Researcher: The target is an ABM domain-containing protein from Hyphomicrobiales, and the binder is a 77-residue minibinder.

Target sequence: MAIEEFFSIIDYIVDGPQTQEAVISAFADIQRQWVAPYPGYLSAQFLASADGTRVKCIVRWASEADFAHFEDVSDTKGRSEAIQQALRGLSCTAERRSFKLVRVVDPQTGPGAYQPDEACGLPRGNGRATS

Starting binder: QDGISVQATFYKDGTTRVRRYYVDDDDVGIEITEEFDEDGRIIRPRVTEDGDDDDDDDEDEEERILSLFYSLLARLV

Predicted complex (target, then binder):
């Protein structure tokens, strides 16, 4: 029953690639130190936009109850002070939203999968290069 | 109950702007924006006139807002 996963997603807007890198580094440390030790934490992924102005952090939890337990028992003051300190001297807007995993579409394999060249040259073995 | 939308903007000089949005008991959308200095203290207009009636409620409200500020920042995970 993996479909009960809960996502905390933080969108950051930053003033350029240097701030993008700094925000990622700082918030990865915050996730590792202040969030990851709690039961049900699965991962945090940081995505950087190609134009250097946006970061998306995707925090996965096994359930919403696990996230709620984290919020209930964790050191809110210590975490907030760490966040404030990490962002001193940076220009950044951050917004967090909650999501539930409701649907997964897996890659298509087998007969319906995309076949880039069905008419490629006749193979002489399994290891032939595609055409 | 407290399903509020929160956005925090951090500036290079250390100030922070926190915008939050919620719907009150009358289904009216409420948006509150506060600004905090680099030490986490609320930024408010200066009192410059003799006889201004600022009272102790301003200090209590500032402490409540700072506590809320920290709780909102802590949610950025």
């Amino acid at each position: 029953m993996a479909i009960e996963e809960f996502f905390s997603i933080i969108d950051y807007i930053v003033d350029g690639p240097q701030t993008q890198e700094a925000v990622i580094s700082a918030f990865a440390d915050i996730q590792r130190q202040w969030v990851a030790p709690y039961p049900g934490y699965l991962s945090a992924q940081f995505l950087a936009s190609a134009d250097g102005t946006r970061v998306k952090c995707i925090v996965r939890w096994a359930s919403e109850a696990d996230f709620a337990h984290f919020e209930d028992v964790s050191d809110t003051k210590g975490r907030s002070e760490a966040i404030q300190q990490a962002l001193r001297g940076l220009s950044c807007t951050a917004e967090r939203r909650s999501f539930k995993l409701v649907r997964v579409v897996d890659p298509q394999t087998g007969p319906g999968a995309y076949q880039p060249d069905e008419a490629c040259g006749l193979p002489r073995g399994n290891g032939r290069a595609t055409s | 109950q407290d399903g509020i939308s929160v956005q925090a903007t951090f500036y290079k000089d250390g100030t922070t702007r926190v915008r939050r949005y919620y719907v009150d008991d009358d289904d009216v959308g409420i948006e509150i924006t506060e600004e905090f200095d680099e030490d986490g203290r609320i930024i408010r207009p200066r009192v410059t006139e003799d006889g201004d009636d600022d009272d102790d409620d301003d200090e209590d409200e500032e402490e409540r807002i700072l506590s809320l500020f920290y709780s909102l920042l802590a949610r950025l995970v």

Where is the site?

Modeller: It spans a target strand, C92 to R97, the loop before it, and a helical face that includes T76, R79, S80, Q84 and L87. The binder meets it with its first strand and its C-terminal helix. Every structure and outcome here is a prediction, with no binding measurements behind it. Each trial is compared with the best design so far, called the parent sequence.

Researcher: What does L73Q/A74E, written here as L73→Q/A74→E, do in the binder's helix?

Modeller: The pair is computed to be strongly unfavorable. In the parent sequence, L73 rests against target S80 and Q84, while A74 lies against target T76 and S80 and makes a backbone hydrogen bond with R79. With two polar side chains there, the binder has no reliable placement, and neither change can be blamed alone.

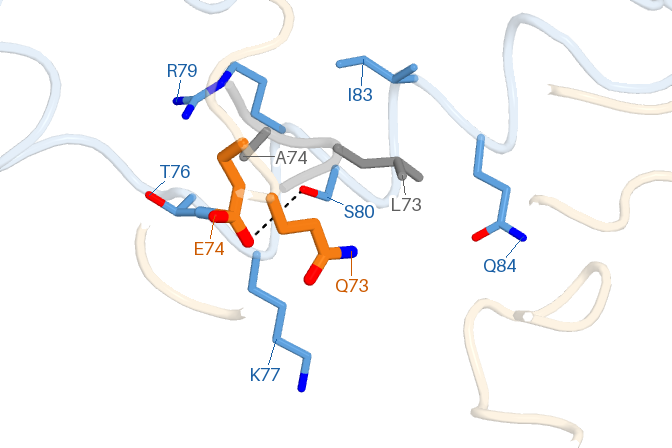
L73→Q/A74→E near target T76, R79, S80 and Q84, with old side chains in gray, new ones in orange and target residues in blue. These views use one predicted model apiece and draw its polar contacts as dashes; some don't hold up in repeat predictions, and the text doesn't count them.

Researcher: And R75→Y, at the end of that helix?

Modeller: It is computed to be neutral, so R75 stays. Arginine sits close to another positive charge, target R96. Tyrosine removes that pairing, keeps the backbone hydrogen bond to R96, and adds packing and a further hydrogen bond there. Binder Y70 and A74 also gain backbone hydrogen bonds with target S80. The contacts don't explain why this brings no benefit.

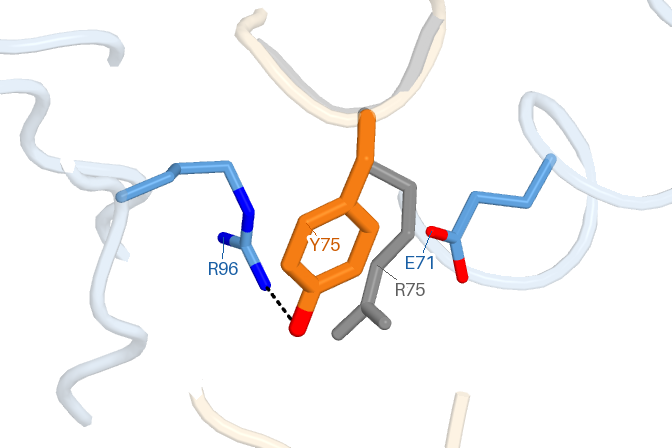
R75→Y beside target E71 and R96.

Researcher: What about K12→Q, in the loop after the binder's first strand?

Modeller: That change is computed to be unfavorable. Glutamine still lies along target G89, L90 and S91, but it cannot replace lysine's salt bridge with target D15. Losing that charge pair is the likely cost in this parent sequence.

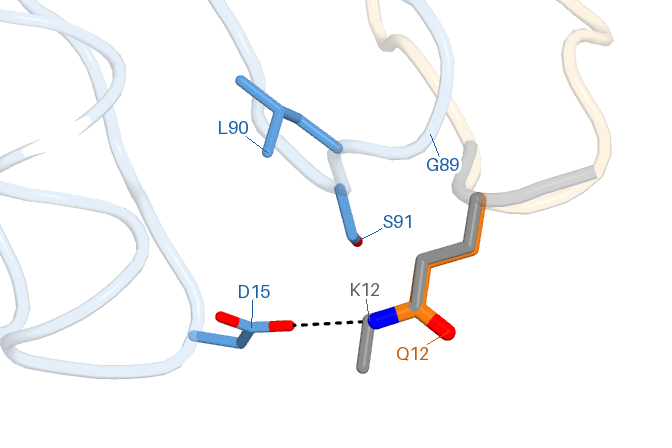
K12→Q with target D15, G89, L90 and S91.

Researcher: How does A8→Y/F10→L fare within the strand?

Modeller: It is computed to be highly unfavorable. Binder A8 and F10 pair backbone to backbone with target A94 and C92, respectively, as neighboring strands do in a sheet, and the F10 ring leans on target L87. The variant has no dependable docked structure, so its new contacts are unknown.

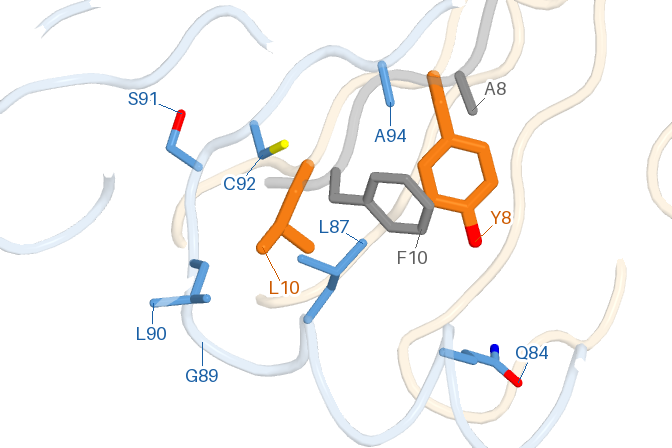
A8→Y/F10→L laid onto the earlier design's pose, with target L87, C92 and A94.

Researcher: What happens with A74→D alone?

Modeller: This trial is computed to be unfavorable. Alanine's methyl group fits against target T76 and S80, whereas aspartate leaves the binder's position uncertain. A close-fitting spot may have trouble taking a larger, charged group that must shed water to enter.

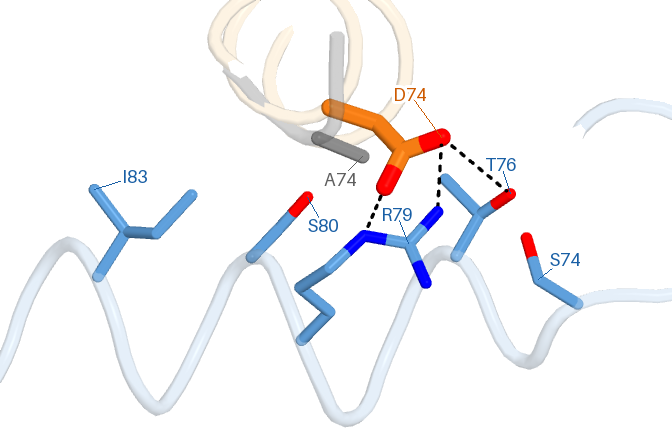
A74→D among target T76, R79, S80 and I83.

Researcher: And F10→L without the change at position 8?

Modeller: Even alone, it is computed to be strongly unfavorable. The contact with target L87 and backbone pairing with C92 give way to a complex too uncertain to read. Leucine is hydrophobic too, so phenylalanine's size or flat shape probably matters. This change could account for the earlier pair's result, which leaves the effect of A8→Y unknown.

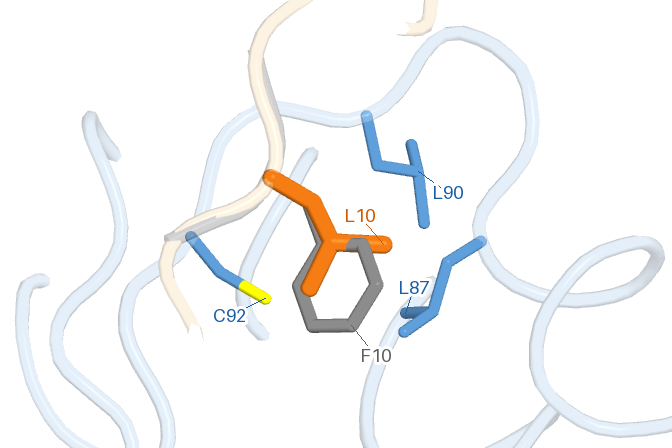
F10→L next to target L87, L90 and C92.

Researcher: What does G40→S do, in another binder loop?

Modeller: Serine there is computed to be unfavorable. Glycine only grazes target Q84, while serine hydrogen-bonds to it, and binder Y21 gains a hydrogen bond to target E95. However, binder K12 loses contact with target L90. The loop may need glycine's backbone freedom, though the contacts don't settle that.

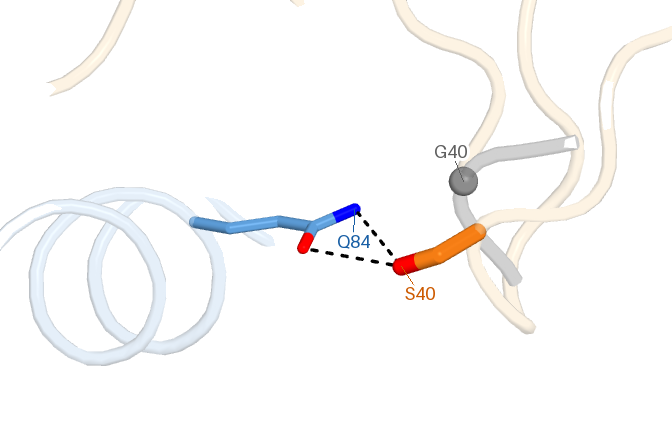
G40→S beside target Q84.

Researcher: How about L73→E/L76→I?

Modeller: Together they are computed to be unfavorable, and the starting design remains the parent sequence. E73 hydrogen-bonds to target S80 and Q84, which leucine only touched, and reaches I83. I76 keeps leucine's contact with target A94 and adds F27. Binder F10 also gains contacts with target I83 and S91, but binder K12 loses its salt bridge to D15. That loss, or the cost of partly burying glutamate, may outweigh the gains.

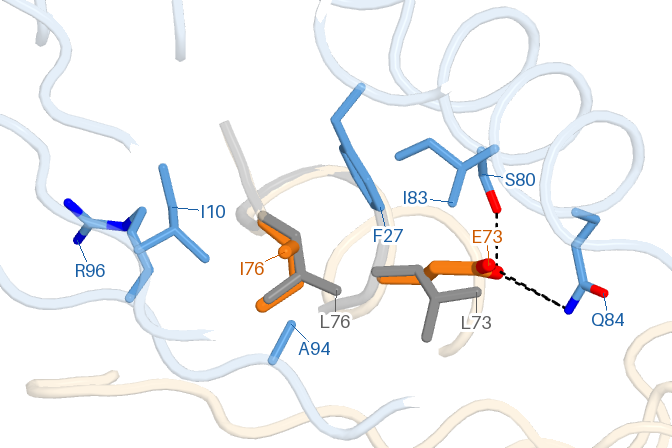
L73→E/L76→I with target F27, S80, I83, Q84 and A94.

Researcher: And L73→F/V77→D?

Modeller: That combination is computed to be very unfavorable. V77, the binder's terminal residue, nestles against target V35, F70 and R79, while L73 meets target S80 and Q84. No trustworthy arrangement emerges for the variant. A carboxylate would plausibly suit valine's largely nonpolar surroundings poorly, but the bulkier F73 could contribute as well.

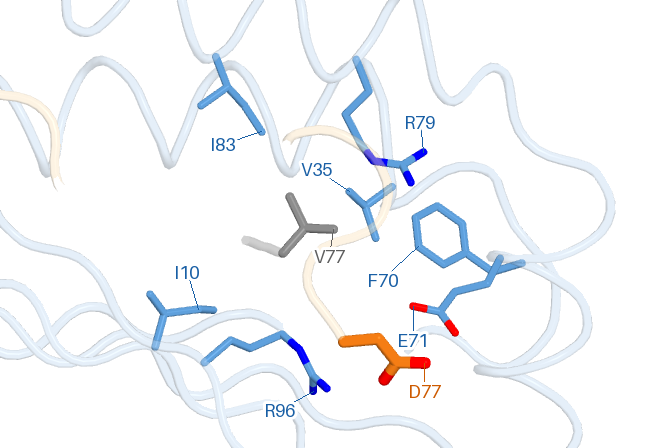
V77→D laid onto the earlier design's pose, near target V35, F70 and R79.

Researcher: What comes of Y70→H, earlier in the helix?

Modeller: It is computed to be favorable, and this variant becomes the parent sequence. Tyrosine rests on target S80. Histidine keeps that contact, hydrogen-bonds to S80 and also touches target K77, while binder F69 comes against target Q84. The smaller ring, with nitrogens able to donate or accept hydrogen bonds, seems better matched to this polar face.

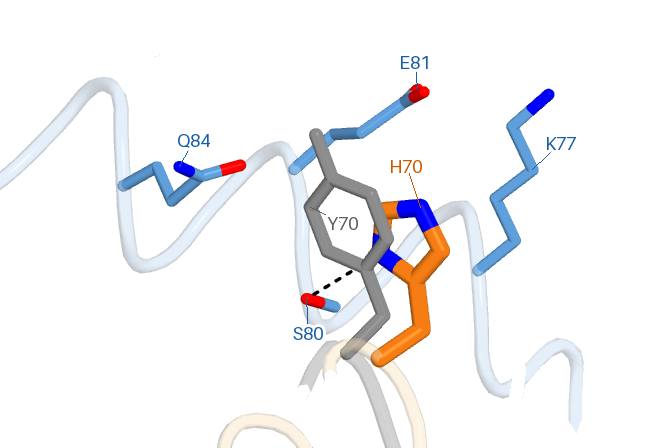
Y70→H with target K77, S80, E81 and Q84.

Researcher: What about A8→T in the strand?

Modeller: Threonine is computed to be favorable and is carried forward with H70. The backbone pairing with target A94 persists, and binder A74 now also presses against target R79. Position 8 gains no contact of its own, so one possible explanation is that threonine, which branches close to the backbone, favors the extended shape of a strand.

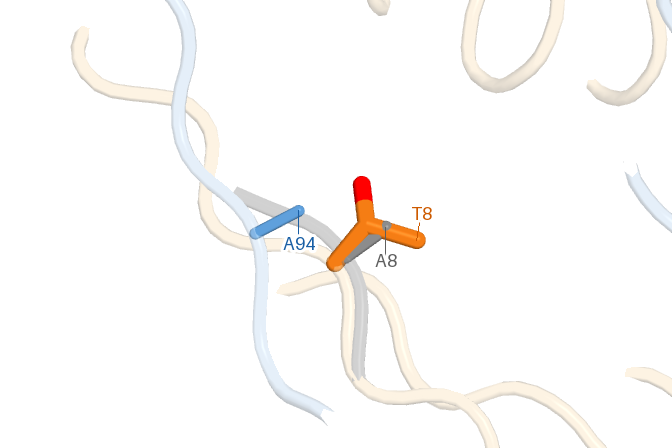
A8→T beside target A94.

Researcher: And its neighbor, T9→N?

Modeller: This one is computed to be strongly unfavorable. T9 hydrogen-bonds to target T93, whereas asparagine merely brushes target L90 and S91. Binder F10 also loses target I83, and binder A74 loses its packing against R79. Threonine's hydroxyl and strand preference may help align the wider interface.

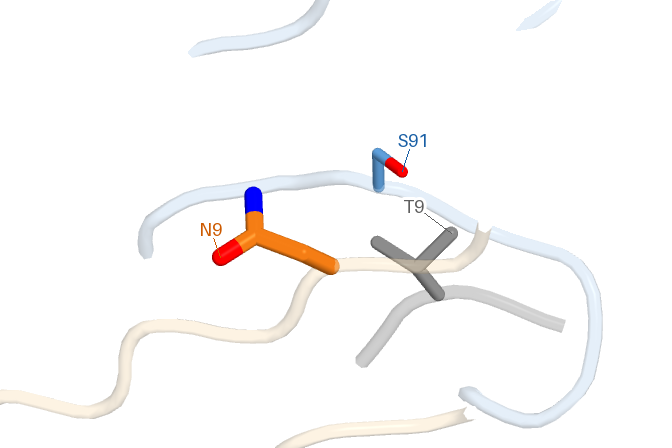
T9→N near target S91, with the old binder laid onto the new pose.

Researcher: How does T9→L/A74→W turn out?

Modeller: The pair is computed to be highly unfavorable. Leucine lacks the hydroxyl for bonding to target T93, and tryptophan puts a large ring system where alanine fits against target T76, R79 and S80. The binder can no longer be placed with confidence. Either change could be responsible.

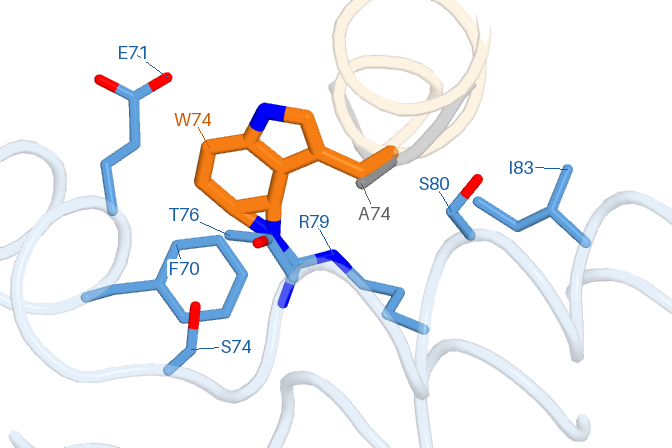
A74→W among target F70, T76, R79, S80 and I83.

Researcher: What does K12→M do?

Modeller: It is computed to make little difference, and K12 stays. Methionine keeps the contacts with target G89 and L90 but drops S91. In this parent sequence, lysine already lacks the salt bridge to target D15, which may explain why removing its charge is tolerated now although K12→Q was costly earlier.

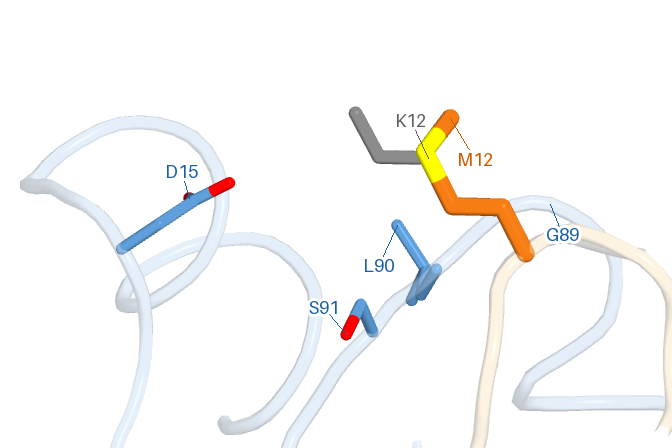
K12→M with target D15, G89, L90 and S91.

Researcher: And Q1→H/R75→D?

Modeller: The result is computed to be neutral, so neither is kept. Binder position 1 has no lasting target contact with either side chain. D75 retains the backbone hydrogen bond to target R96 and forms a salt bridge with it, but sits near negatively charged target E71. The attraction and repulsion may offset each other.

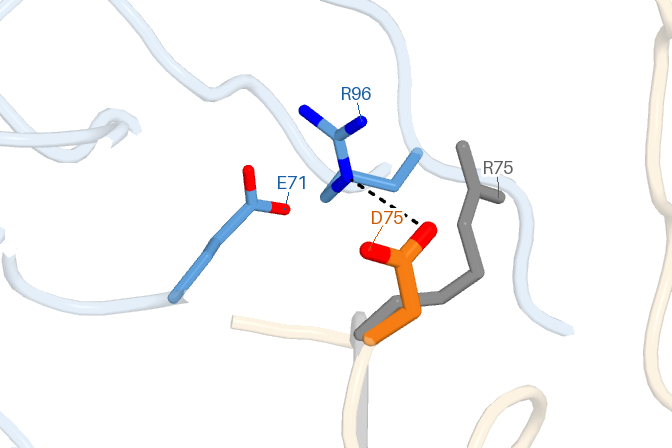
R75→D with target E71 and R96.

Researcher: What about S5→T/L73→I?

Modeller: These changes are computed to be favorable, and both join T8 and H70 in the parent sequence. Position 5 trades a hydrogen bond to target E95 for packing against it. Position 73 stays on target S80 but shifts from polar Q84 to nonpolar I83. A better hydrophobic match and threonine's strand preference are both plausible contributors, and the trial cannot separate them.

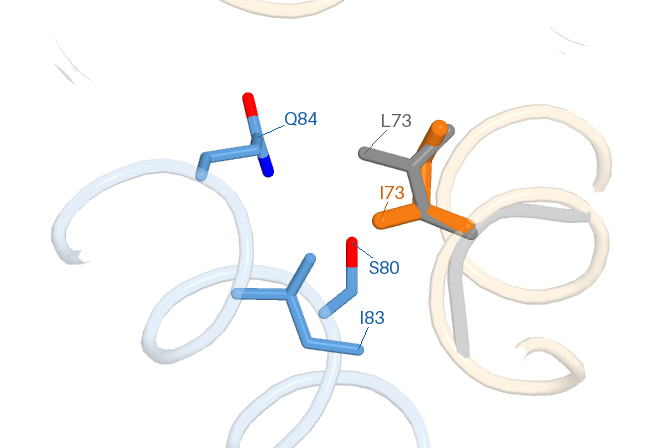
L73→I beside target S80, I83 and Q84.

Researcher: How does V6→S fare?

Modeller: It is computed to leave things about level, and valine remains. Either residue only skims target A94, E95 and R96, suggesting that this side chain contributes little to the interface.

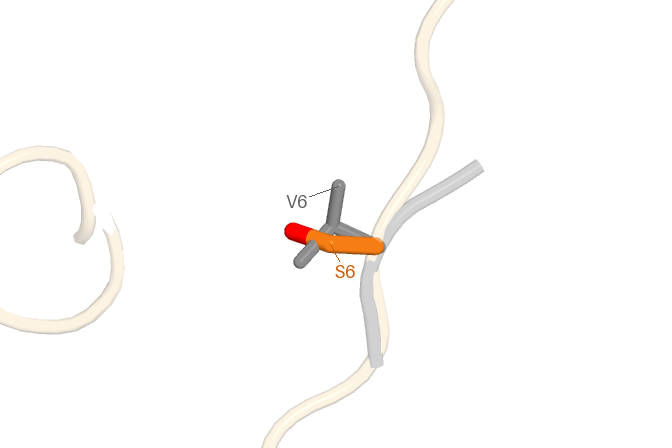
V6→S, with no target residue close enough to be drawn.

Researcher: And Q7→F?

Modeller: Phenylalanine is computed to be neither favorable nor unfavorable, so Q7 is retained. The ring keeps glutamine's contact with target T93 and extends to E95, but binder T5 loses its own contact with E95. One contact may simply substitute for the other.

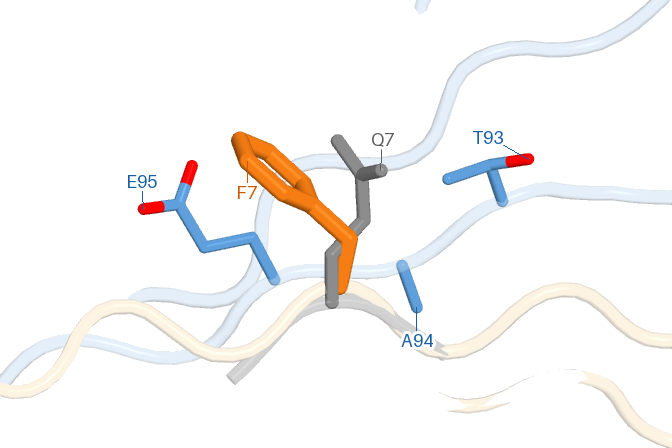
Q7→F with target T93, A94 and E95.

Researcher: What happens with F36→I/R75→S?

Modeller: The pair is computed to be unfavorable and is not kept. F36, in the binder's third strand, has no persistent target contact, and isoleucine scarcely reaches target Q84. S75 keeps the backbone hydrogen bond to target R96 without arginine's like charge. Binder Q7 gains contacts with target E95, and binder K12 a backbone bond with L90, but the contacts of binder T5 with E95 and binder F69 with Q84 disappear. Those losses may matter, though neither change is isolated.

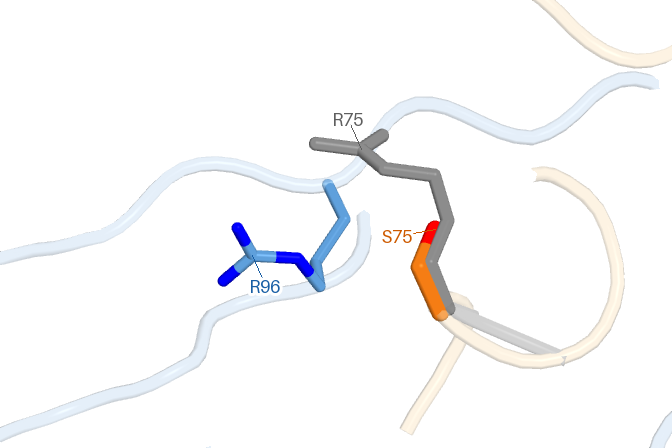
R75→S beside target R96.

Researcher: Which design is best overall?

Modeller: The one carrying S5→T/A8→T/Y70→H/L73→I. It is computed to be far more favorable than the start, and its interface is predicted with confidence.

Final binder: QDGITVQTTFYKDGTTRVRRYYVDDDDVGIEITEEFDEDGRIIRPRVTEDGDDDDDDDEDEEERILSLFHSLIARLV

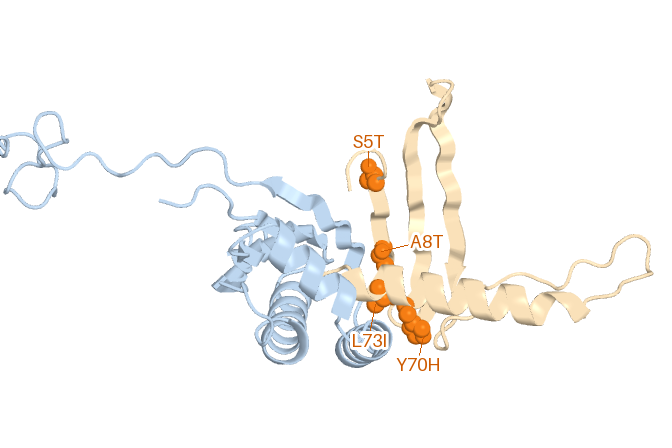
The whole final complex, with the target in pale blue, the binder in pale orange and side chains that differ from the start as orange spheres.

Researcher: So what does this target want from a binder?

Modeller: The predictions favor a binder strand paired with target C92 and A94. It carries threonine at 8, threonine at 9 to hydrogen-bond with target T93, and phenylalanine at 10 against target I83 and L87. On the helix, they favor histidine at 70 for target K77 and S80, and a small alanine at 74. Isoleucine at 73 and threonine at 5 are favored as a pair. Nonpolar valine at 77 appears to suit target V35 and F70, though it is never changed alone.

They argue against leucine at binder position 10, asparagine at 9, aspartate at 74 and serine at 40, and against glutamine at 12 while lysine there bridges to target D15. Binder positions 6, 7 and 75 tolerate some substitutions without benefit. Extra contacts alone are a poor guide, since several variants add hydrogen bonds or a salt bridge with no predicted gain in binding.